# Designing a minibinder against a helix-turn-helix protein

The target was a helix-turn-helix domain-containing protein, or possibly one domain of it. Its site combined a helical face, a neighbouring set of strands and the N-terminal loop. An 83-residue minibinder lay across this surface, mainly through its helices 2 and 3.

Target sequence: MSMDYKMSREEIEKLVNQVVLTANETANLLDVTTQRLHVLVKQGRLVPIKVVDRVSLYFREDVEKLAEELGDLRGKYRPYE

Starting binder: MKLYELMGFKSEEELEEDMKEVREIFRELFFEKVRQAQREGGVDSDEETEESKKAFEIFYRRAGKLYIKIVKEPVRKAREAAQ

Structure prediction before any mutation:
């Protein structure tokens, strides 16, 4: 058995989607509007990966830390159906 | 011990060659994510810019480390257990 295992393209795709989020995905995870997300970013509460003017990506790890900082919102009081 | 030795390669060059294919796959898929974000933001462009290339480098710094942790760490632990 090779000790140099590699991930398939499909597995890497899942990893990319887990590591980085769009603004819509971030807002959904935080349960806020995109307008509120931009306020949080302006406040320095979340650091975007700027792609082009007005378009950014966000690290999931950073978004999850922010969700925890916002307190009891991590578990969601209004779960998605 | 050097990183390439820990990962079971004979040289830094061998590690770099192995990671080139992985890096290119990450790049392709990252830019698919960029296009998703552009569509969501109402930006109708598919051109790579210096800013978007810089964004990939920022992304890959974390994603590459995560790949190594997921893929290479189990191999390293198996080698240690075999001592």
């Amino acid at each position: 058995m090779s000790m140099d295992y590699k991930m398939s393209r499909e597995e890497i795709e899942k990893l990319v989607n887990q590591v980085v989020l769009t603004a819509n995905e971030t807002a959904n995870l935080l349960d806020v509007t995109t307008q509120r997300l931009h306020v949080l970013v302006k406040q320095g509460r979340l650091v975007p990966i700027k792609v082009v003017d007005r378009v950014s990506l966000y690290f999931r790890e950073d978004v999850e830390k922010l969700a925890e900082e916002l307190g009891d919102l991590r578990g969601k009081y209004r779960p998605y159906e | 011990m050097k990183l390439y030795e820990l990962m079971g390669f004979k040289s830094e060059e061998e590690l770099e060659e192995d990671m080139k294919e992985v890096r290119e796959i990450f790049r392709e898929l990252f830019f698919e994510k960029v296009r998703q974000a552009q569509r969501e933001g109402g930006v109708d462009s598919d051109e790579e810019t210096e800013e978007s290339k810089k964004a990939f480098e920022i992304f890959y710094r974390r994603a590459g480390k995560l790949y190594i942790k997921i893929v290479k760490e189990p191999v390293r632990k198996a080698r240690e257990a075999a001592q």

All structures and outcomes here were predicted computationally, and none was tested by experiment. Each mutant was built from, and compared with, the best design up to that point, called the reference. All substitutions were in the binder.

## Along helices 2 and 3

With D18H+L29F+R61E, binding was predicted to be better, and this mutant became the reference. Binder Phe29 covered target Arg9, Glu13 and Val16 as leucine had, while target Ile12 passed from it to binder Tyr67. Binder His18 traded a salt bridge with target Lys6 for packing, and position 61 had no steady contact either way. The broader ring may have suited this surface, but no substitution was isolated.

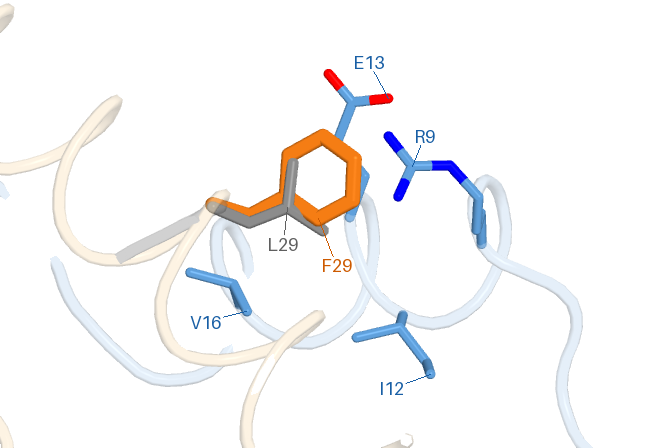
L29F beside target Arg9, Ile12, Glu13 and Val16, with the old side chain gray, the new one orange and the target blue. Each close-up shows one of several predicted models, with close polar atoms joined by dashes; some don't hold up in repeat predictions, and the text doesn't count them.

I25R+E32Q+A55L seemed to diminish predicted affinity sharply. Binder Arg25 put a positive charge beside target Arg9, where isoleucine had packed, and Gln32 removed a like-charge pairing with target Glu13. The bulkier Leu55 reached target Ile49 as well as Val51, while binder Lys33 and Val34 lost packing. Repulsion and crowding were both plausible causes.

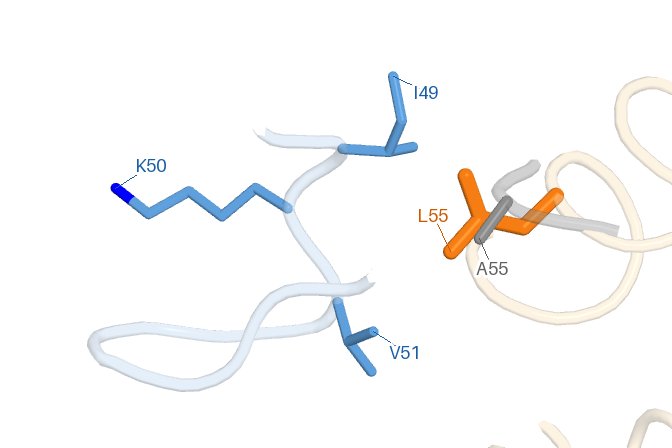
A55L beside target Ile49, Lys50 and Val51.

Compared with the reference, G64S produced tighter modelled binding and was carried forward. Neither residue touched the target steadily. Elsewhere, binder Ile70 gained packing on target Met7, and binder Lys33 lost a hydrogen bond to target Asn17. The benefit was probably indirect, perhaps because serine steadied helix 3 better than flexible glycine.

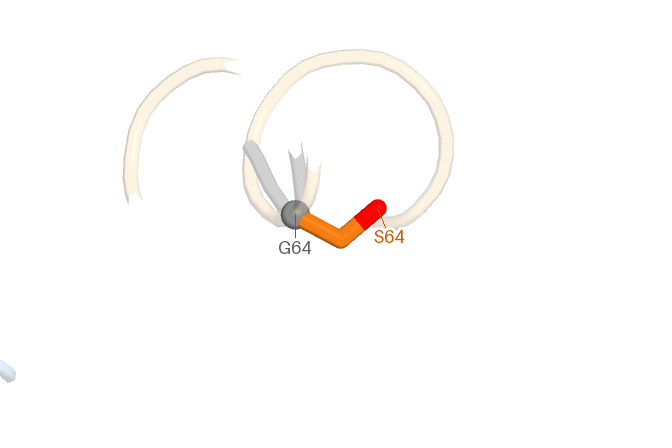
G64S, with no target residue near enough to draw.

After E40G+F59Q+R62L, the binder was expected to hold the target far more loosely, and it could not be placed reliably. In the reference, binder Glu40 had hydrogen-bonded to target Thr22 and Asn24, binder Phe59 had covered target Val16, Val19 and Val20, and binder Arg62 had paired with target Glu61 and Asp62. All three side chains went at once, so their shares of the loss were unknown.

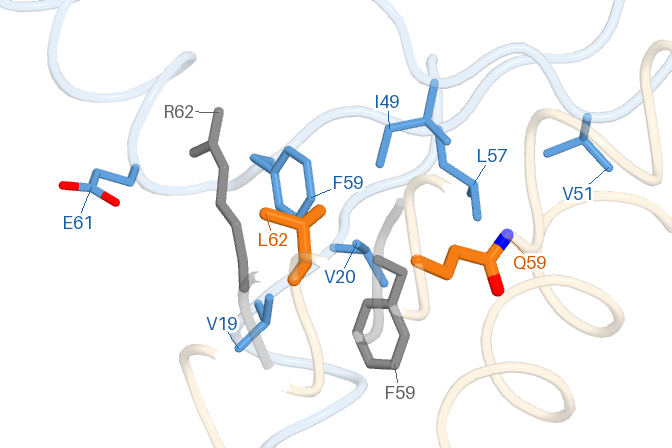
R62L and F59Q, overlaid on the reference pose, near target Val19, Val20, Leu57, Phe59 and Glu61.

With Q36N+Q38R+Y67M, binding was likely to be much poorer. Binder Asn36, one carbon shorter than glutamine, lost the packing on target Thr22 and the hydrogen bond to target Glu25. Met67 kept target Met7 but exchanged Ile12 for Leu15. Arg38 gained packing on target Val55, which apparently did not compensate.

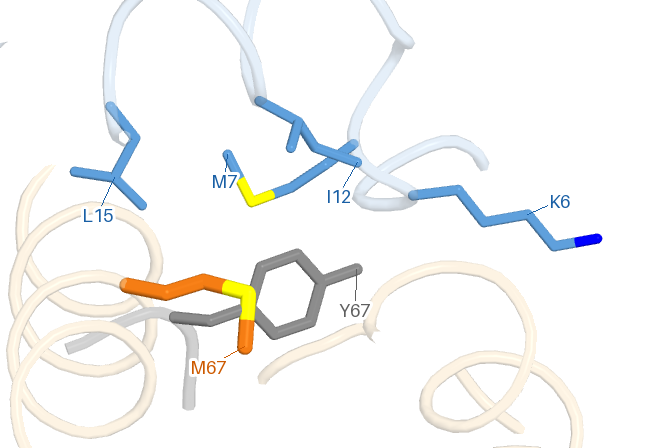
Y67M among target Lys6, Met7, Ile12 and Leu15.

R62H+I70Q seemed to leave predicted affinity intact, and the reference stayed. Binder His62 still rested on target Phe59 but gave up the salt bridges to target Glu61 and Asp62, while Gln70 only grazed target Met7 and Leu15, where isoleucine had packed. Neither the salt bridges nor that packing appeared essential.

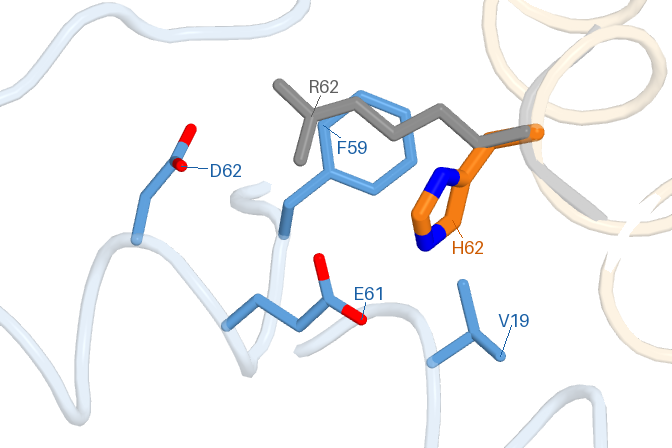
R62H near target Val19, Phe59, Glu61 and Asp62.

## The helical face and the strand edge

Against the reference, F26Y produced far looser modelled binding. Binder Phe26 had sat among target Ile12, Leu15 and Val16. Tyrosine lost Val16, and binder Tyr67 and Ile70 shed contacts too. This lone substitution suggested a snug, nonpolar pocket with no room or partner for a hydroxyl.

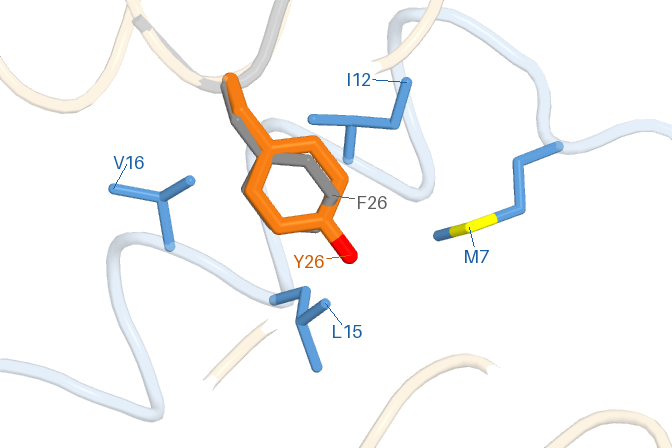
F26Y among target Met7, Ile12, Leu15 and Val16.

After S52R, the predicted grip on the target was about the same, and the change was not kept. Binder Ser52 had made a backbone-to-backbone hydrogen bond with target Val51. Arginine packed on target Val52 instead, and binder Gln38 settled against target Val55, possibly offsetting the lost bond.

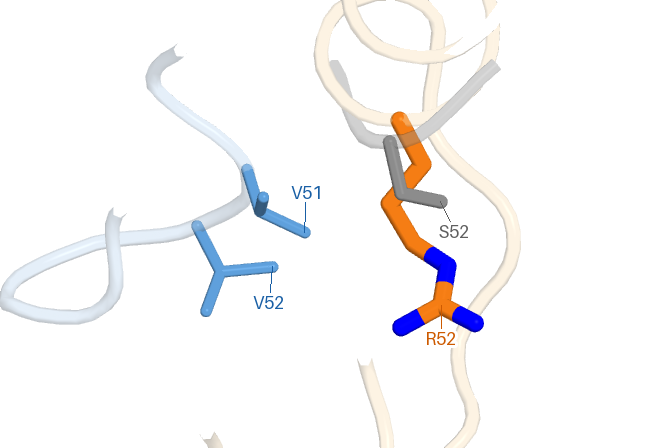
S52R beside target Val51 and Val52.

With F29Q+S52V+F59V, much poorer binding was expected. Binder Gln29 lost the ring's contact with target Arg9, and binder Val52 replaced the backbone bond to target Val51 with packing. Val59 touched target Val20 and Ile49 but no longer Val16 or Val19. Since that backbone bond had been dispensable in S52R, the two missing rings were the likelier cause.

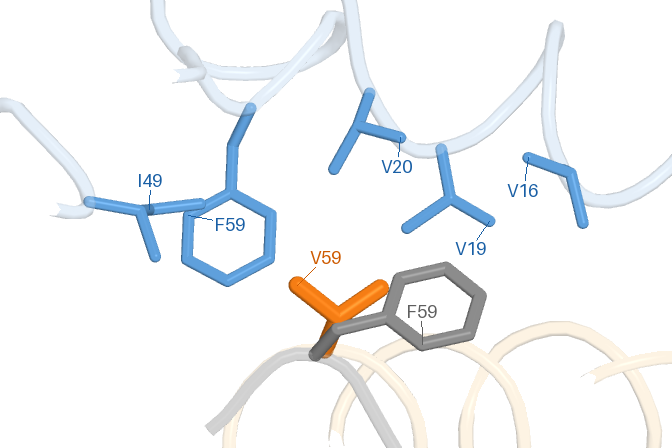
F59V near target Val16, Val19, Val20, Ile49 and Phe59.

F29P+A78I seemed to lower predicted affinity. Binder Pro29 only brushed target Ile12 and Val16, giving up the ring's packing on Arg9, Glu13 and Val16, and proline may also have distorted helix 2. Ile78 reached target Met3, where alanine had merely grazed Tyr5, but binder Val75 lost its hold on that tyrosine.

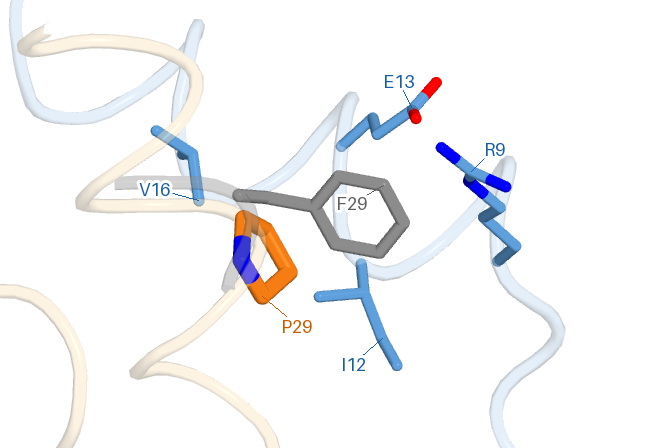
F29P opposite target Arg9, Ile12, Glu13 and Val16.

Relative to the reference, F26S+E32L produced looser modelled binding. Binder Ser26 hardly reached target Ile12 and Val16, probably leaving the pocket underfilled. Leu32 removed the like charge near target Glu13 but made no steady contact. The loss was milder than with F26Y, perhaps because a gap cost less than a misfit, though the second substitution blurred that comparison.

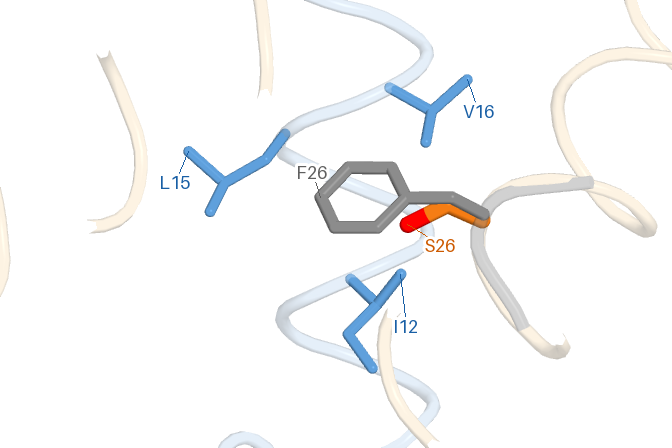
F26S facing target Ile12, Leu15 and Val16.

After F26T+F30P, the binder was predicted to hold on far more loosely. Binder Thr26 kept only target Val16 from the pocket, and Pro30 lost phenylalanine's packing on target Leu57. Two adjacent turns of helix 2 thus lost their rings, and proline, lacking a backbone NH, may have disrupted the helix as well.

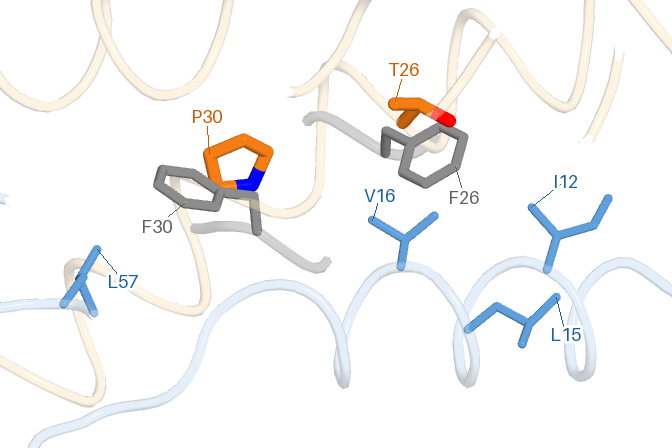
F26T and F30P facing target Ile12, Leu15, Val16 and Leu57.

## The N-terminal loop and charged surfaces

With E51D+P74R, binding was likely to be better, and this mutant became the reference. Binder Asp51 formed a salt bridge with target Lys50 and packed on Lys50 and Val51, whereas glutamate had packed on Val51 and Val52. Binder Arg74 kept proline's contact with target Tyr5, adding hydrogen bonds to the backbone of Tyr5 and Lys6 and a salt bridge to target Glu11. Both matched a nearby charge, and removing proline may have helped helix 3, so neither could take sole credit.

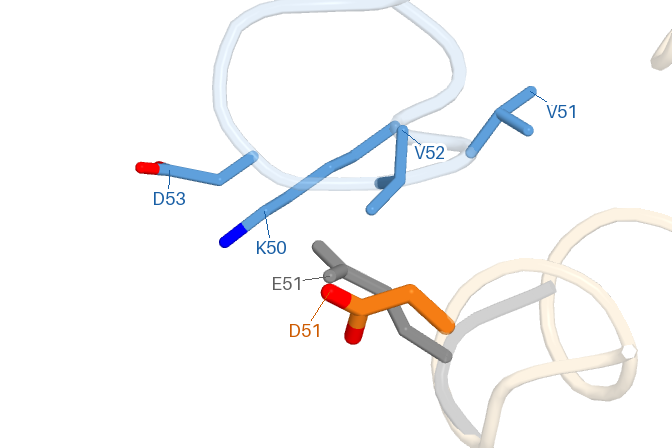
E51D beside target Lys50, Val51, Val52 and Asp53.

E28T+F59L seemed to reduce predicted affinity. Binder Thr28 lost glutamate's salt bridge to target Arg9, and Leu59 retained only Val20 of the three target valines. Leucine was still hydrophobic, which suggested that the ring's breadth mattered, although the lost bridge could also have explained the result.

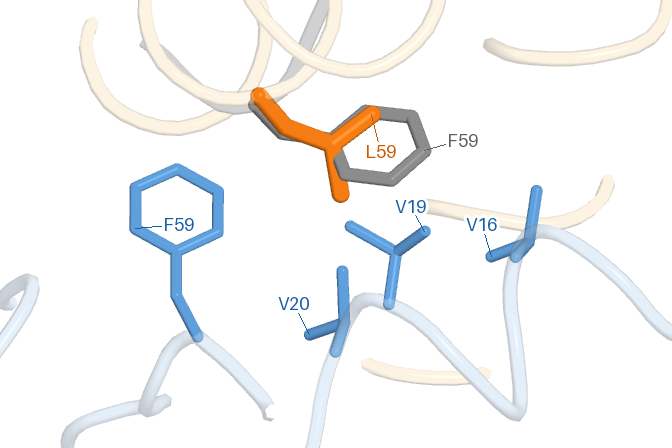
F59L near target Val16, Val19, Val20 and Phe59.

Compared with the reference, K33Y+R62N produced looser modelled binding. Binder Tyr33 spread onto target Val16, Asn17 and Thr22, but replaced lysine's salt bridge to target Glu25 with a hydrogen bond. Binder Phe29 lost target Val16, and binder Gln36 lost target Thr22 and Glu25, as if the ring had displaced them. Asn62 kept target Phe59 but lost arginine's salt bridges, as the tolerated histidine had, so suspicion fell more on Tyr33.

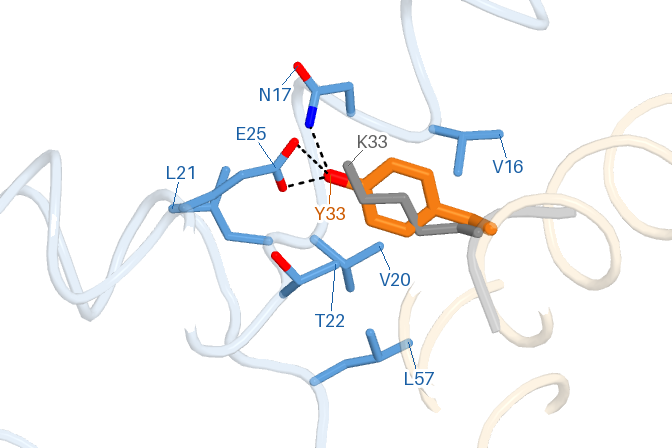
K33Y among target Val16, Asn17, Val20, Leu21, Thr22, Glu25 and Leu57.

After A78V, the binder was expected to hold about as tightly as the reference, which was retained. Alanine and valine both packed on target Tyr5, and the extra bulk found no new partner.

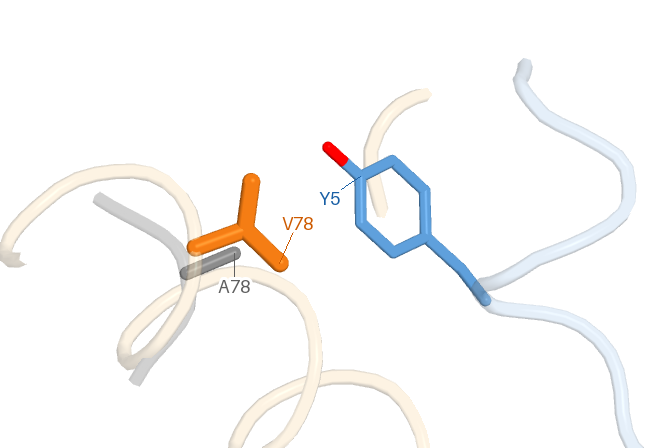
A78V beside target Tyr5.

With F9R+R62H, binding was likely to be comparable, and the reference again stayed. Binder Arg9 only skimmed target Lys6, where phenylalanine had packed. Binder His62 remained on target Phe59 and offered a hydrogen bond to target Glu61 in place of the salt bridges, a second sign that these were replaceable.

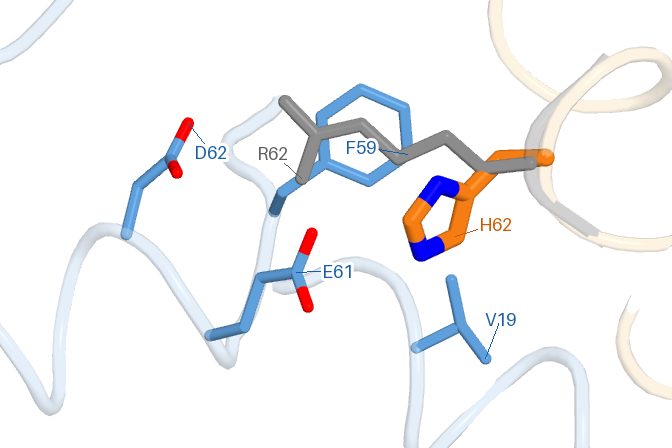
R62H beside target Phe59, Glu61 and Asp62, with Val19 nearby.

## The complete interface

The best design carried D18H+L29F+E51D+R61E+G64S+P74R. It was predicted to bind far better than the starting binder, with a confidently modelled interface.

Final binder: MKLYELMGFKSEEELEEHMKEVREIFREFFFEKVRQAQREGGVDSDEETEDSKKAFEIFYERASKLYIKIVKERVRKAREAAQ

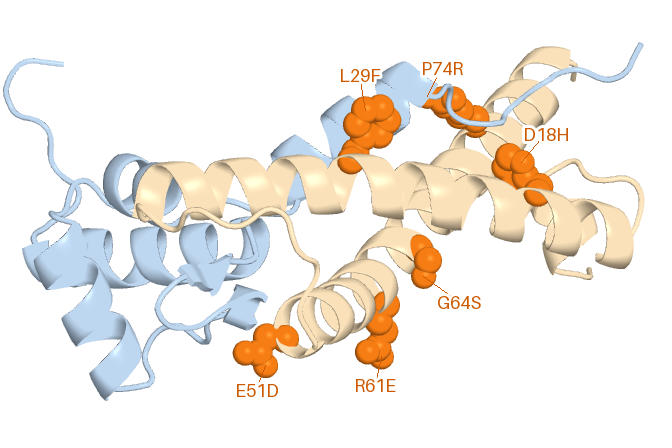
The final complex, with the target pale blue, the binder pale orange and the side chains changed from the start as orange spheres.

The predictions favored an aromatic core on the target's helical face. The clearest case was binder Phe26 against target Ile12, Leu15 and Val16, where even tyrosine fared badly. Phenylalanine was also favored at binder position 59 over the target's three valines, at 29 beside target Val16 and at 30 on target Leu57, though that evidence came from combined substitutions.

Around the core, the predictions favored complementary charges: binder Glu28 with target Arg9, Lys33 with target Glu25, Asp51 with target Lys50 and Arg74 with target Glu11. Binder Gln36 and Glu40 supplied hydrogen bonds around target Thr22, and serine was preferred to glycine at binder position 64 despite making no steady contact. Binder positions 9, 52, 62, 70 and 78 each tolerated a replacement.

The changes to avoid, on these predictions, were smaller or polar residues in place of the core rings, proline within helix 2, a positive charge beside target Arg9, and added bulk where it could displace neighbouring contacts.